# Design review: a minibinder for a chytrid 4'-phosphopantetheinyl transferase domain

Target sequence: MPILGLGTDIIHIPRLRALLSRHPPARFARRILSPSEREAFAAKFANFRLDQPLPLRQDEDSVTQRRVVTFLAARWAAKEAAFKAMYPTWYLKFSDVSIRNVASGGGKPYLDLNPAVAVKTSVSASHVSMSHDGDYAIAQVVFERSS

Starting binder: SDQDIVDEVLDEYIVPLEPLRLEQKAEAAAEGLTPEEAAERVLTKEEIMERAFEKEDELEALLARLQ

Predicted structure:
């Protein structure tokens, strides 16, 4: 199976945190997450005010704030990596890519490519890996082509 | 709906963030800037996203006026 493309992207978590102190996480999520991803995001953080900017000081609820930022950073990196893996042959939109977990949760995430796009681009398989440490989140995406 | 229109326009506007960054990097390289100098000049993805939020506000204001 030939490799259609490979993409990598890195997000600086503190810079995203600063953006989310000016604009609510829900507003940011609306721009980069697909509808199903937004549902998962809201469910995961159901006890947190996603419709309010993050506090400038990180002394309240800081663990949850970090988890919100890291969740969004990883997915942003993954979608940018997916874009890089396919451009300029095809220009992916953020909504064409969904990062999902197995139904039981906690498992390795997988990349779900919009079926219409997969047909148009002849993608036969999609792969994603995400990690974060310290101030950075990184993602890599590979698309395989059927021929 | 008005929100669907805003979402479609913003999806077209936001999605190619990496091409914009690549153009900015190419311009810096053509001017002979080092990678460090280029990094100070190129907008971050967060700055580009903030510009996208400004565009969203403009579109929402325009659509509200048309109602």
């Amino acid at each position: 199976m030939p490799i259609l493309g490979l993409g990598t992207d890195i997000i600086h978590i503190p810079r995203l945190r600063a953006l989310l102190s000016r604009h609510p996480p829900a507003r940011f999520a609306r721009r980069i997450l697909s509808p199903s991803e937004r549902e998962a995001f809201a469910a995961k953080f159901a006890n947190f005010r996603l419709d309010q900017p993050l506090p400038l000081r990180q002394d309240e609820d800081s663990v949850t704030q970090r988890r919100v930022v890291t969740f969004l950073a990883a997915r942003w990196a993954a979608k940018e990596a997916a874009f890089k893996a396919m451009y300029p042959t095809w220009y992916l939109k953020f909504s064409d890519v969904s990062i999902r977990n197995v139904a039981s949760g906690g498992g390795k995430p997988y990349l779900d490519l919009n079926p219409a796009v997969a047909v148009k681009t002849s993608v036969s398989a999609s792969h994603v890996s995400m990690s974060h440490d310290g101030d950075y989140a990184i993602a890599q995406v590979v698309f395989e082509r059927s021929s | 709906s008005d929100q669907d229109i805003v979402d479609e326009v913003l999806d077209e506007y936001i999605v190619p963030l990496e091409p914009l960054r690549l153009e900015q990097k190419a311009e810096a390289a053509a001017e002979g800037l080092t990678p460090e100098e280029a990094a100070e000049r190129v907008l971050t993805k967060e700055e580009i996203m903030e510009r996208a939020f400004e565009k969203e506000d403009e579109l929402e204001a325009l659509l509200a006026r048309l109602q």

The target was a 4'-phosphopantetheinyl transferase domain-containing protein from Chytridiomycetes, and the binder had 67 residues. The largely helical site included an arginine-rich face (Arg15, Arg22, Arg27, Arg30, Arg31) around Leu19 and Phe28, acidic Asp9 and Glu80 near Trp76, and an aromatic patch of Phe83, Tyr87, Tyr91 and Phe94. The binder met it with helices 1 and 3.

All structures and outcomes here were predicted by computation, and none was checked by experiment. Each round made a replacement in the template, meaning the best design up to then, and was compared with it.

## The aromatic edge and the acidic patch

Round 1 examined L22E, and the predicted result was parity with the template. The binder's Leu22, on helix 1, had rested against the target's Tyr87, whereas glutamate found no lasting partner. That hydrophobic contact apparently contributed little in this setting. Leucine stayed.

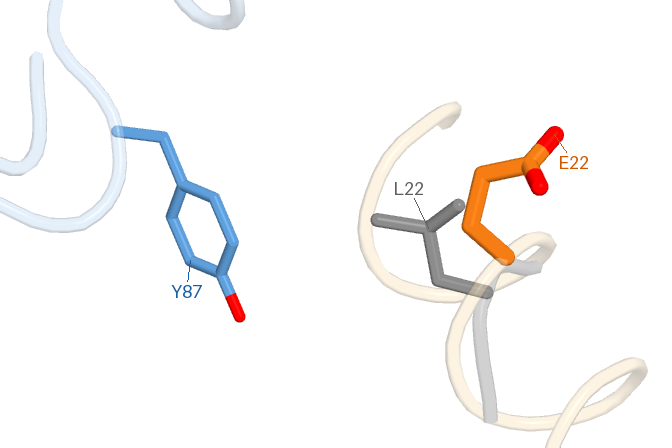
L22E beside target Tyr87, with the old side chain in gray, the new one in orange and target residues in blue. In every panel, a dashed line is a polar contact in that particular model; the discussion ignores those that don't recur across predictions.

In round 2, the K45S variant was predicted to bind worse. Lys45, on binder helix 3, had formed a salt bridge with target Asp9, hydrogen-bonded to the backbone of Ile10 and packed against Trp76 and Glu80. Serine kept only the Trp76 contact. A long, positively charged side chain probably suited this acidic patch because it could both reach it and complement its charge. Lysine was retained.

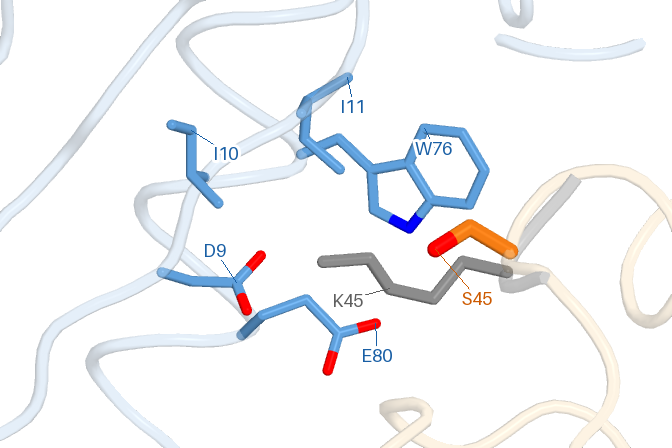
K45S with target Asp9, Ile10, Ile11, Trp76 and Glu80.

## Helix 3 around position 53

In a word, the prediction for F53D in round 3 was worse. The binder's Phe53 had lain against target His23, Arg27, Phe28 and Arg31, with a backbone hydrogen bond to Arg27. Aspartate kept that bond and added a hydrogen bond to His23 and a salt bridge with Arg27, but no longer touched Phe28 or Arg31. The new polar contacts seemingly could not repay the lost ring packing, and the replacement was dropped.

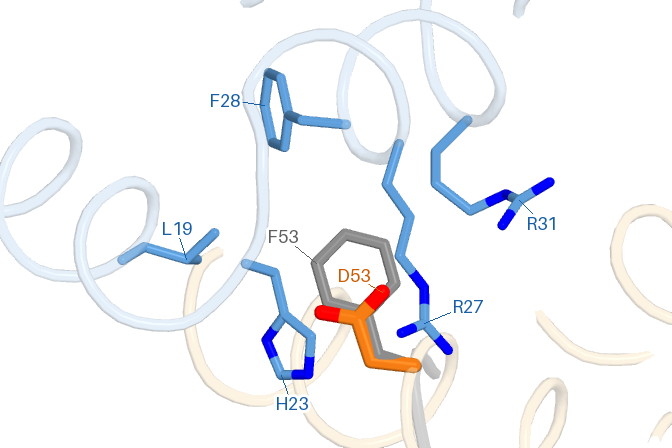
F53D with target Leu19, His23, Arg27, Phe28 and Arg31.

Computationally, the binder carrying F53T in round 4 compared very unfavorably with the template. It could not be placed reliably on the target, so its contacts could not be read. A small, branched threonine presumably could not cover the surface that the ring had occupied. Phe53 stayed.

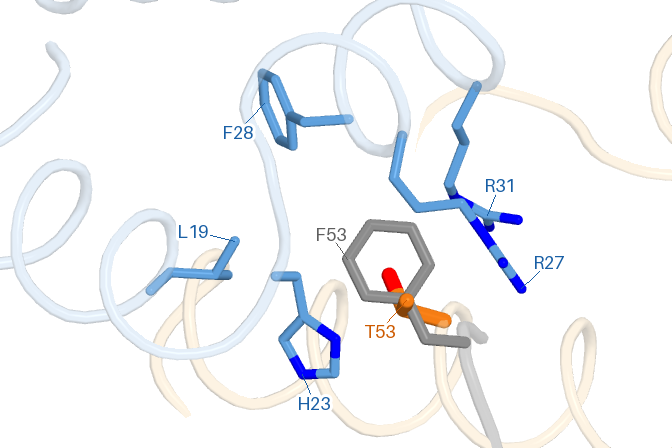
F53T with target Leu19, His23, Arg27, Phe28 and Arg31.

Round 5 evaluated E54A, and this binder was predicted to bind more strongly than the template. Neither glutamate nor alanine at this helix 3 position made sustained contact with the target. The differences lay along helix 1: binder Val15 and Pro19 gained packing on target Tyr91, and binder Arg21 paired with target Glu80. Binder Glu18 moved away from target Asp9 and Lys84, and binder Ile14 left target Arg31.

Alanine favors helices and may have subtly altered how the binder sat, but no direct contact explained the gain. The E54A design became the template.

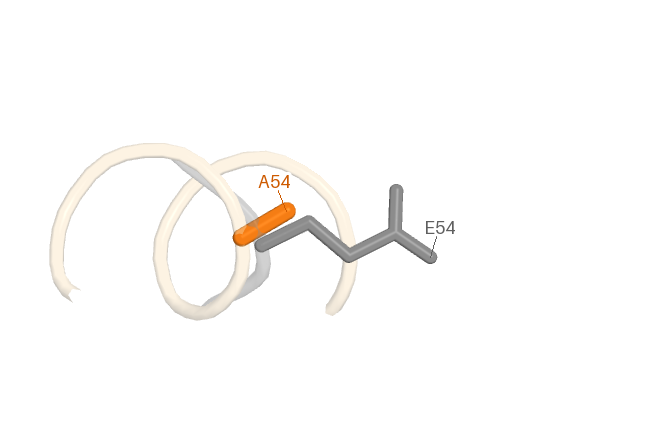
E54A, with no target residue near enough to be drawn.

## Helices 1 and 3 along the arginine-rich face

With L10A in round 6, predicted binding came out weaker than for the template. Both leucine and alanine at this helix 1 position touched target Arg31, though alanine offered less surface to the arginine's aliphatic stem. Further along, binder Val15 lost target Tyr91 and Lys93, while binder Pro16 met Phe83 and Lys93. Leucine's bulk may therefore have helped seat the helix, and it was kept.

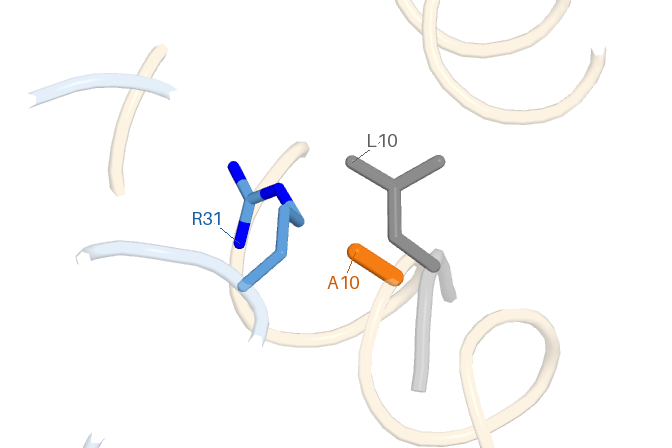
L10A beside target Arg31.

Round 7 examined F53Q, and the result was a large predicted loss relative to the template. No trustworthy binding arrangement emerged. Glutamine had length, but its flexible, polar side chain was probably a poor substitute for a flat ring against target His23 and Phe28. It was not adopted.

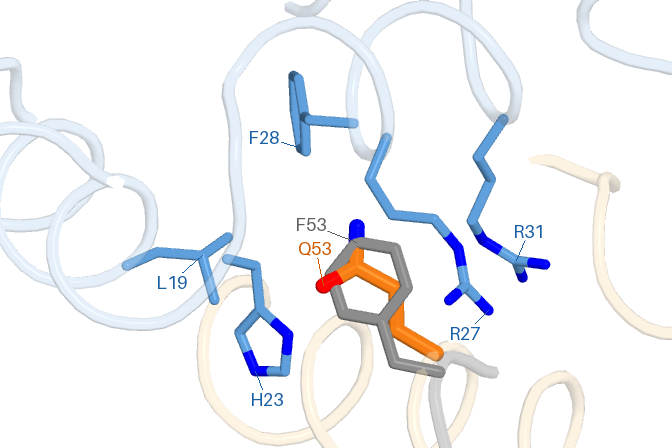
F53Q with target Leu19, His23, Arg27, Phe28 and Arg31.

The F53N variant of round 8 was predicted to bind far worse. Its position on the target was likewise uncertain. Asparagine resembled aspartate in size but had no charge to offer target Arg27, and it lacked the broad surface of phenylalanine, which remained in place.

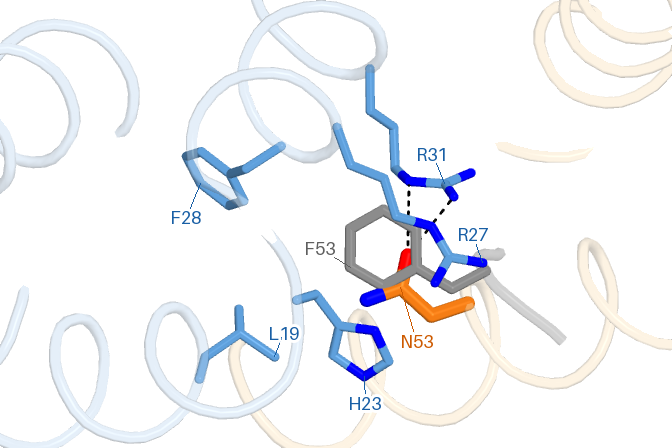
F53N with target Leu19, His23, Arg27, Phe28 and Arg31.

The computed verdict on D7L in round 9 was worse. Asp7, near the start of binder helix 1, had formed salt bridges with target Arg30 and Arg31, while leucine held no consistent contact. Binder Gln3 and Leu10 also lost their hold on those arginines, and binder Pro16 settled against the aromatic patch as Val15 left target Tyr91. This suggested that the acid had tethered one end of the helix, and aspartate stayed.

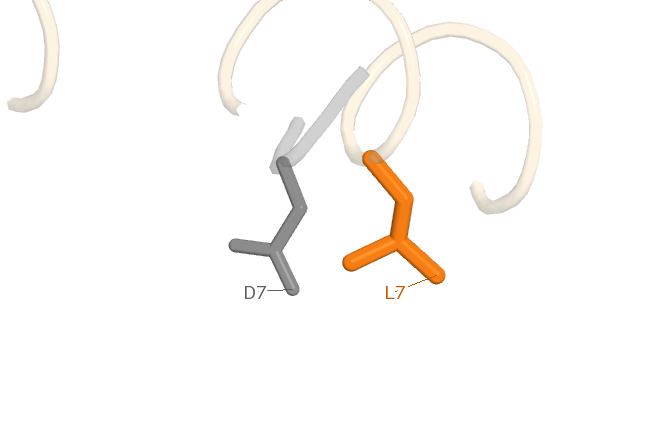
D7L, with the old binder overlaid on the new pose and no target residue near enough to be drawn.

In the round 10 models, the binder carrying F53E fared much worse than the template. Despite a charge that matched the nearby target arginines, it yielded no dependable placement. Loss of the ring was again the likely cause, although the contacts did not reveal why aspartate had been less disruptive. Glutamate was discarded.

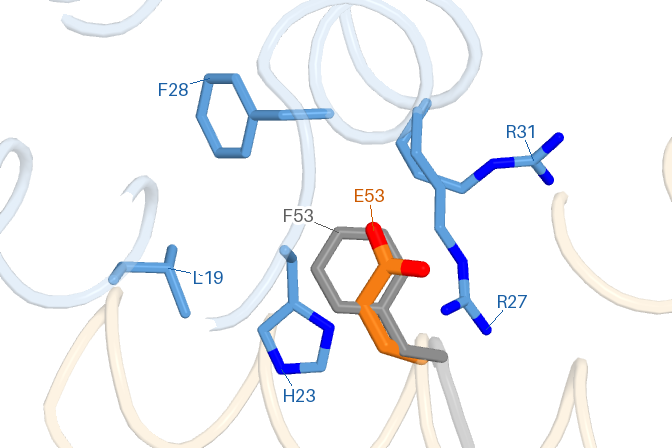
F53E with target Leu19, His23, Arg27, Phe28 and Arg31.

Round 11 evaluated D7M, which was expected to bind more weakly than the template. Methionine only grazed target Arg30, the salt bridges were gone, and binder Gln3 and Leu10 again lost their packing. Branched and flexible hydrophobic residues had thus behaved alike, pointing to negative charge as the useful property here. Asp7 was kept.

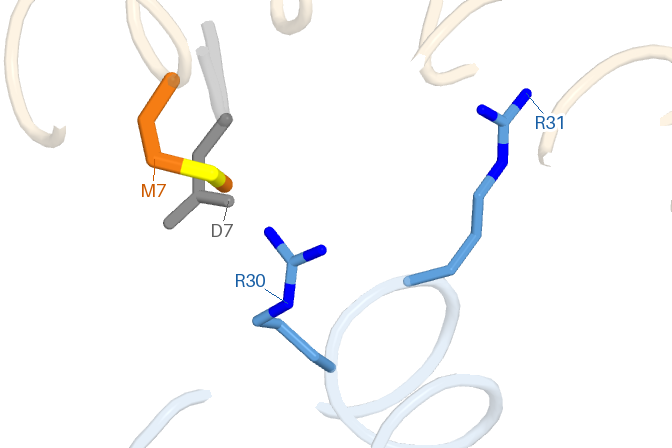
D7M with target Arg30 and Arg31.

## Helix 1 on the aromatic patch

With E18L in round 12, computed binding came out stronger than for the template. The binder's Glu18 had touched target Phe83 while lying close to the like-charged Glu80. Leucine removed that pairing and packed on both Phe83 and Phe94. Elsewhere, binder Asp11 gained a hydrogen bond to target Ser95 and binder Ile14 regained target Arg31, although binder Arg21 lost its salt bridge with Glu80.

Relief of repulsion, better hydrophobic packing or both could have accounted for the gain. The new template carried E54A+E18L.

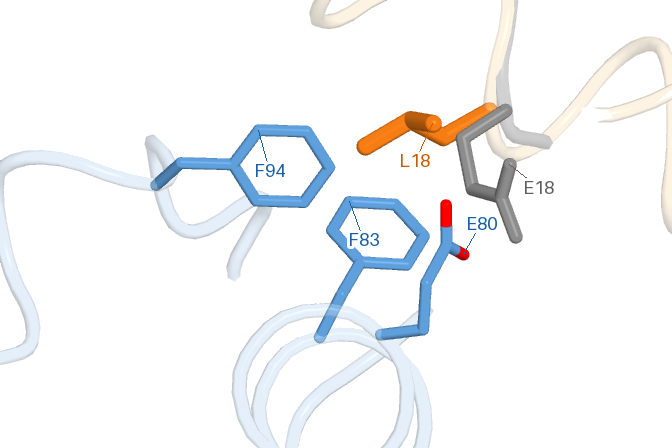
E18L with target Glu80, Phe83 and Phe94.

Round 13 examined P19V, and the result was a predicted gain over the template. The binder's Pro19 had packed on target Phe83, Tyr87 and Tyr91. Valine kept the tyrosines and gave up Phe83, while binder Ile14 picked up target Phe94. The benefit was not obviously a matter of more local contact. Valine supplies the backbone NH that proline lacks, so it may have let helix 1 fit the patch better. It was carried forward, giving E54A+E18L+P19V.

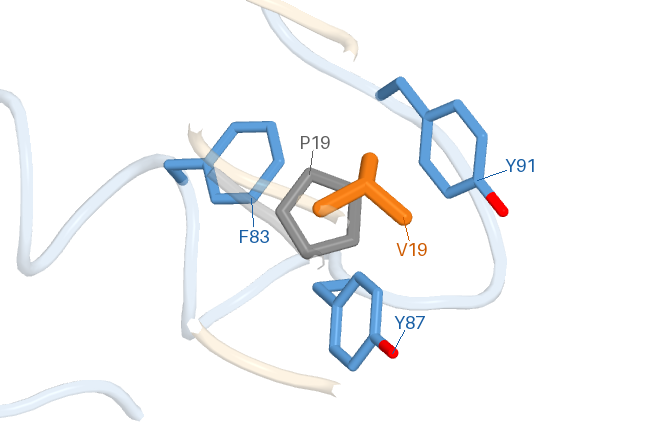
P19V with target Phe83, Tyr87 and Tyr91.

## Helix 3 and the middle of helix 1

In round 14, the F53Y variant was predicted to bind no differently. Tyrosine preserved the ring's contacts with target His23, Arg27, Phe28 and Arg31, and added a hydrogen bond to the Phe28 backbone with no net benefit. Alongside the nonaromatic replacements, this supported the ring itself as the important feature. The template kept phenylalanine.

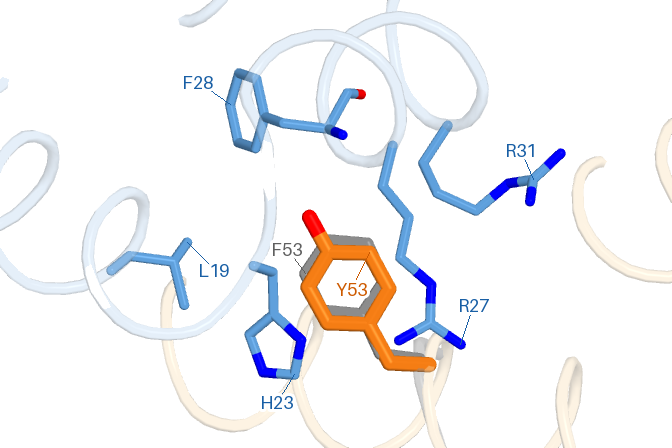
F53Y with target Leu19, His23, Arg27, Phe28 and Arg31.

For E46A in round 15, the prediction was neutral. Glu46, on binder helix 3, had packed against target Arg15 and Trp76 and formed a salt bridge with Arg15, whereas alanine only brushed Trp76. The ion pair may have barely repaid the cost of shedding water, or alanine's helix preference may have offset its loss. Glutamate remained.

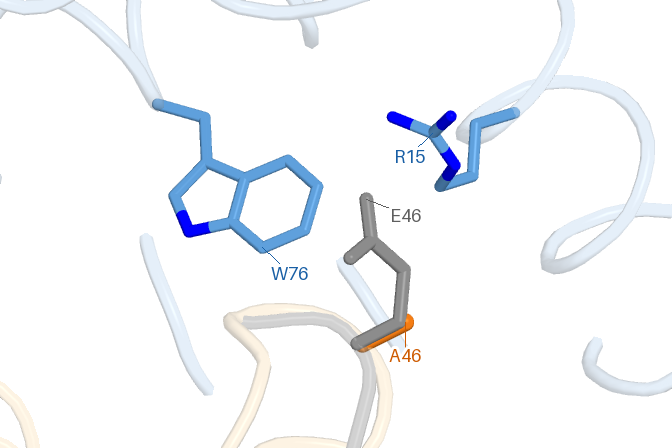
E46A with target Arg15 and Trp76.

Computationally, the binder carrying L18A in round 16 bound comparably to the template. Alanine kept target Phe83 but lost Phe94, whose backbone gained a hydrogen bond from binder Asp11. Since so small a residue sufficed, the earlier gain from E18L probably owed more to removing the acid than to adding bulk. Leucine was retained.

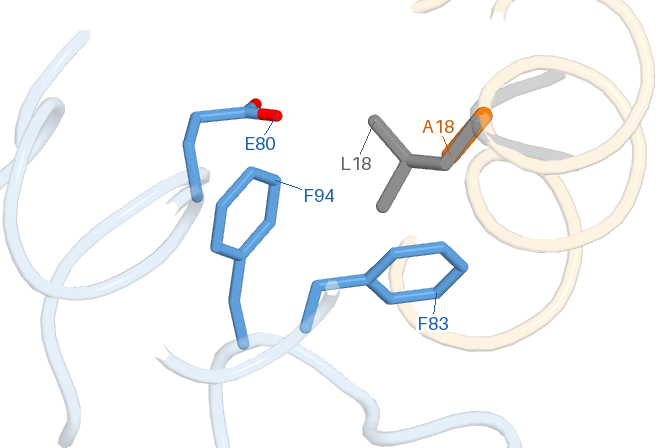
L18A with target Glu80, Phe83 and Phe94.

## The complex and the target's preferences

The best design carried E54A+E18L+P19V. It was predicted to bind far better than the starting binder, and its interface was modelled with confidence.

Final sequence: SDQDIVDEVLDEYIVPLLVLRLEQKAEAAAEGLTPEEAAERVLTKEEIMERAFAKEDELEALLARLQ

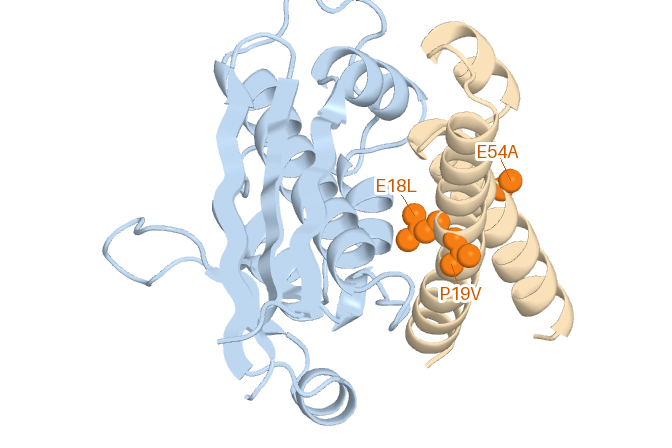
The whole final complex, with the target in pale blue, the binder in pale orange and side chains that differ from the start as orange spheres.

On binder helix 3, the predictions favored an aromatic ring at position 53, either phenylalanine or tyrosine, against target His23, Arg27, Phe28 and Arg31. They also favored lysine at 45, reaching target Asp9 and the Ile10 backbone, and alanine over glutamate at 54, apparently for indirect reasons. Binder Met49, Glu50, Glu56 and Asp57 made further contacts but were never varied.

On helix 1, they favored aspartate at 7 facing the target's arginines, leucine over alanine at 10, an uncharged, nonpolar residue at 18, and valine over proline at 19 against the target's tyrosines. Binder positions 22 and 46 tolerated the replacements tried, so a visible contact was not always a necessary one.

The models argued most strongly against polar, nonaromatic residues at binder position 53, even acids that matched the surrounding charge. They also disfavored trading the charged anchors at 7 and 45 for neutral residues, and leaving an acid at 18 beside the target's Glu80.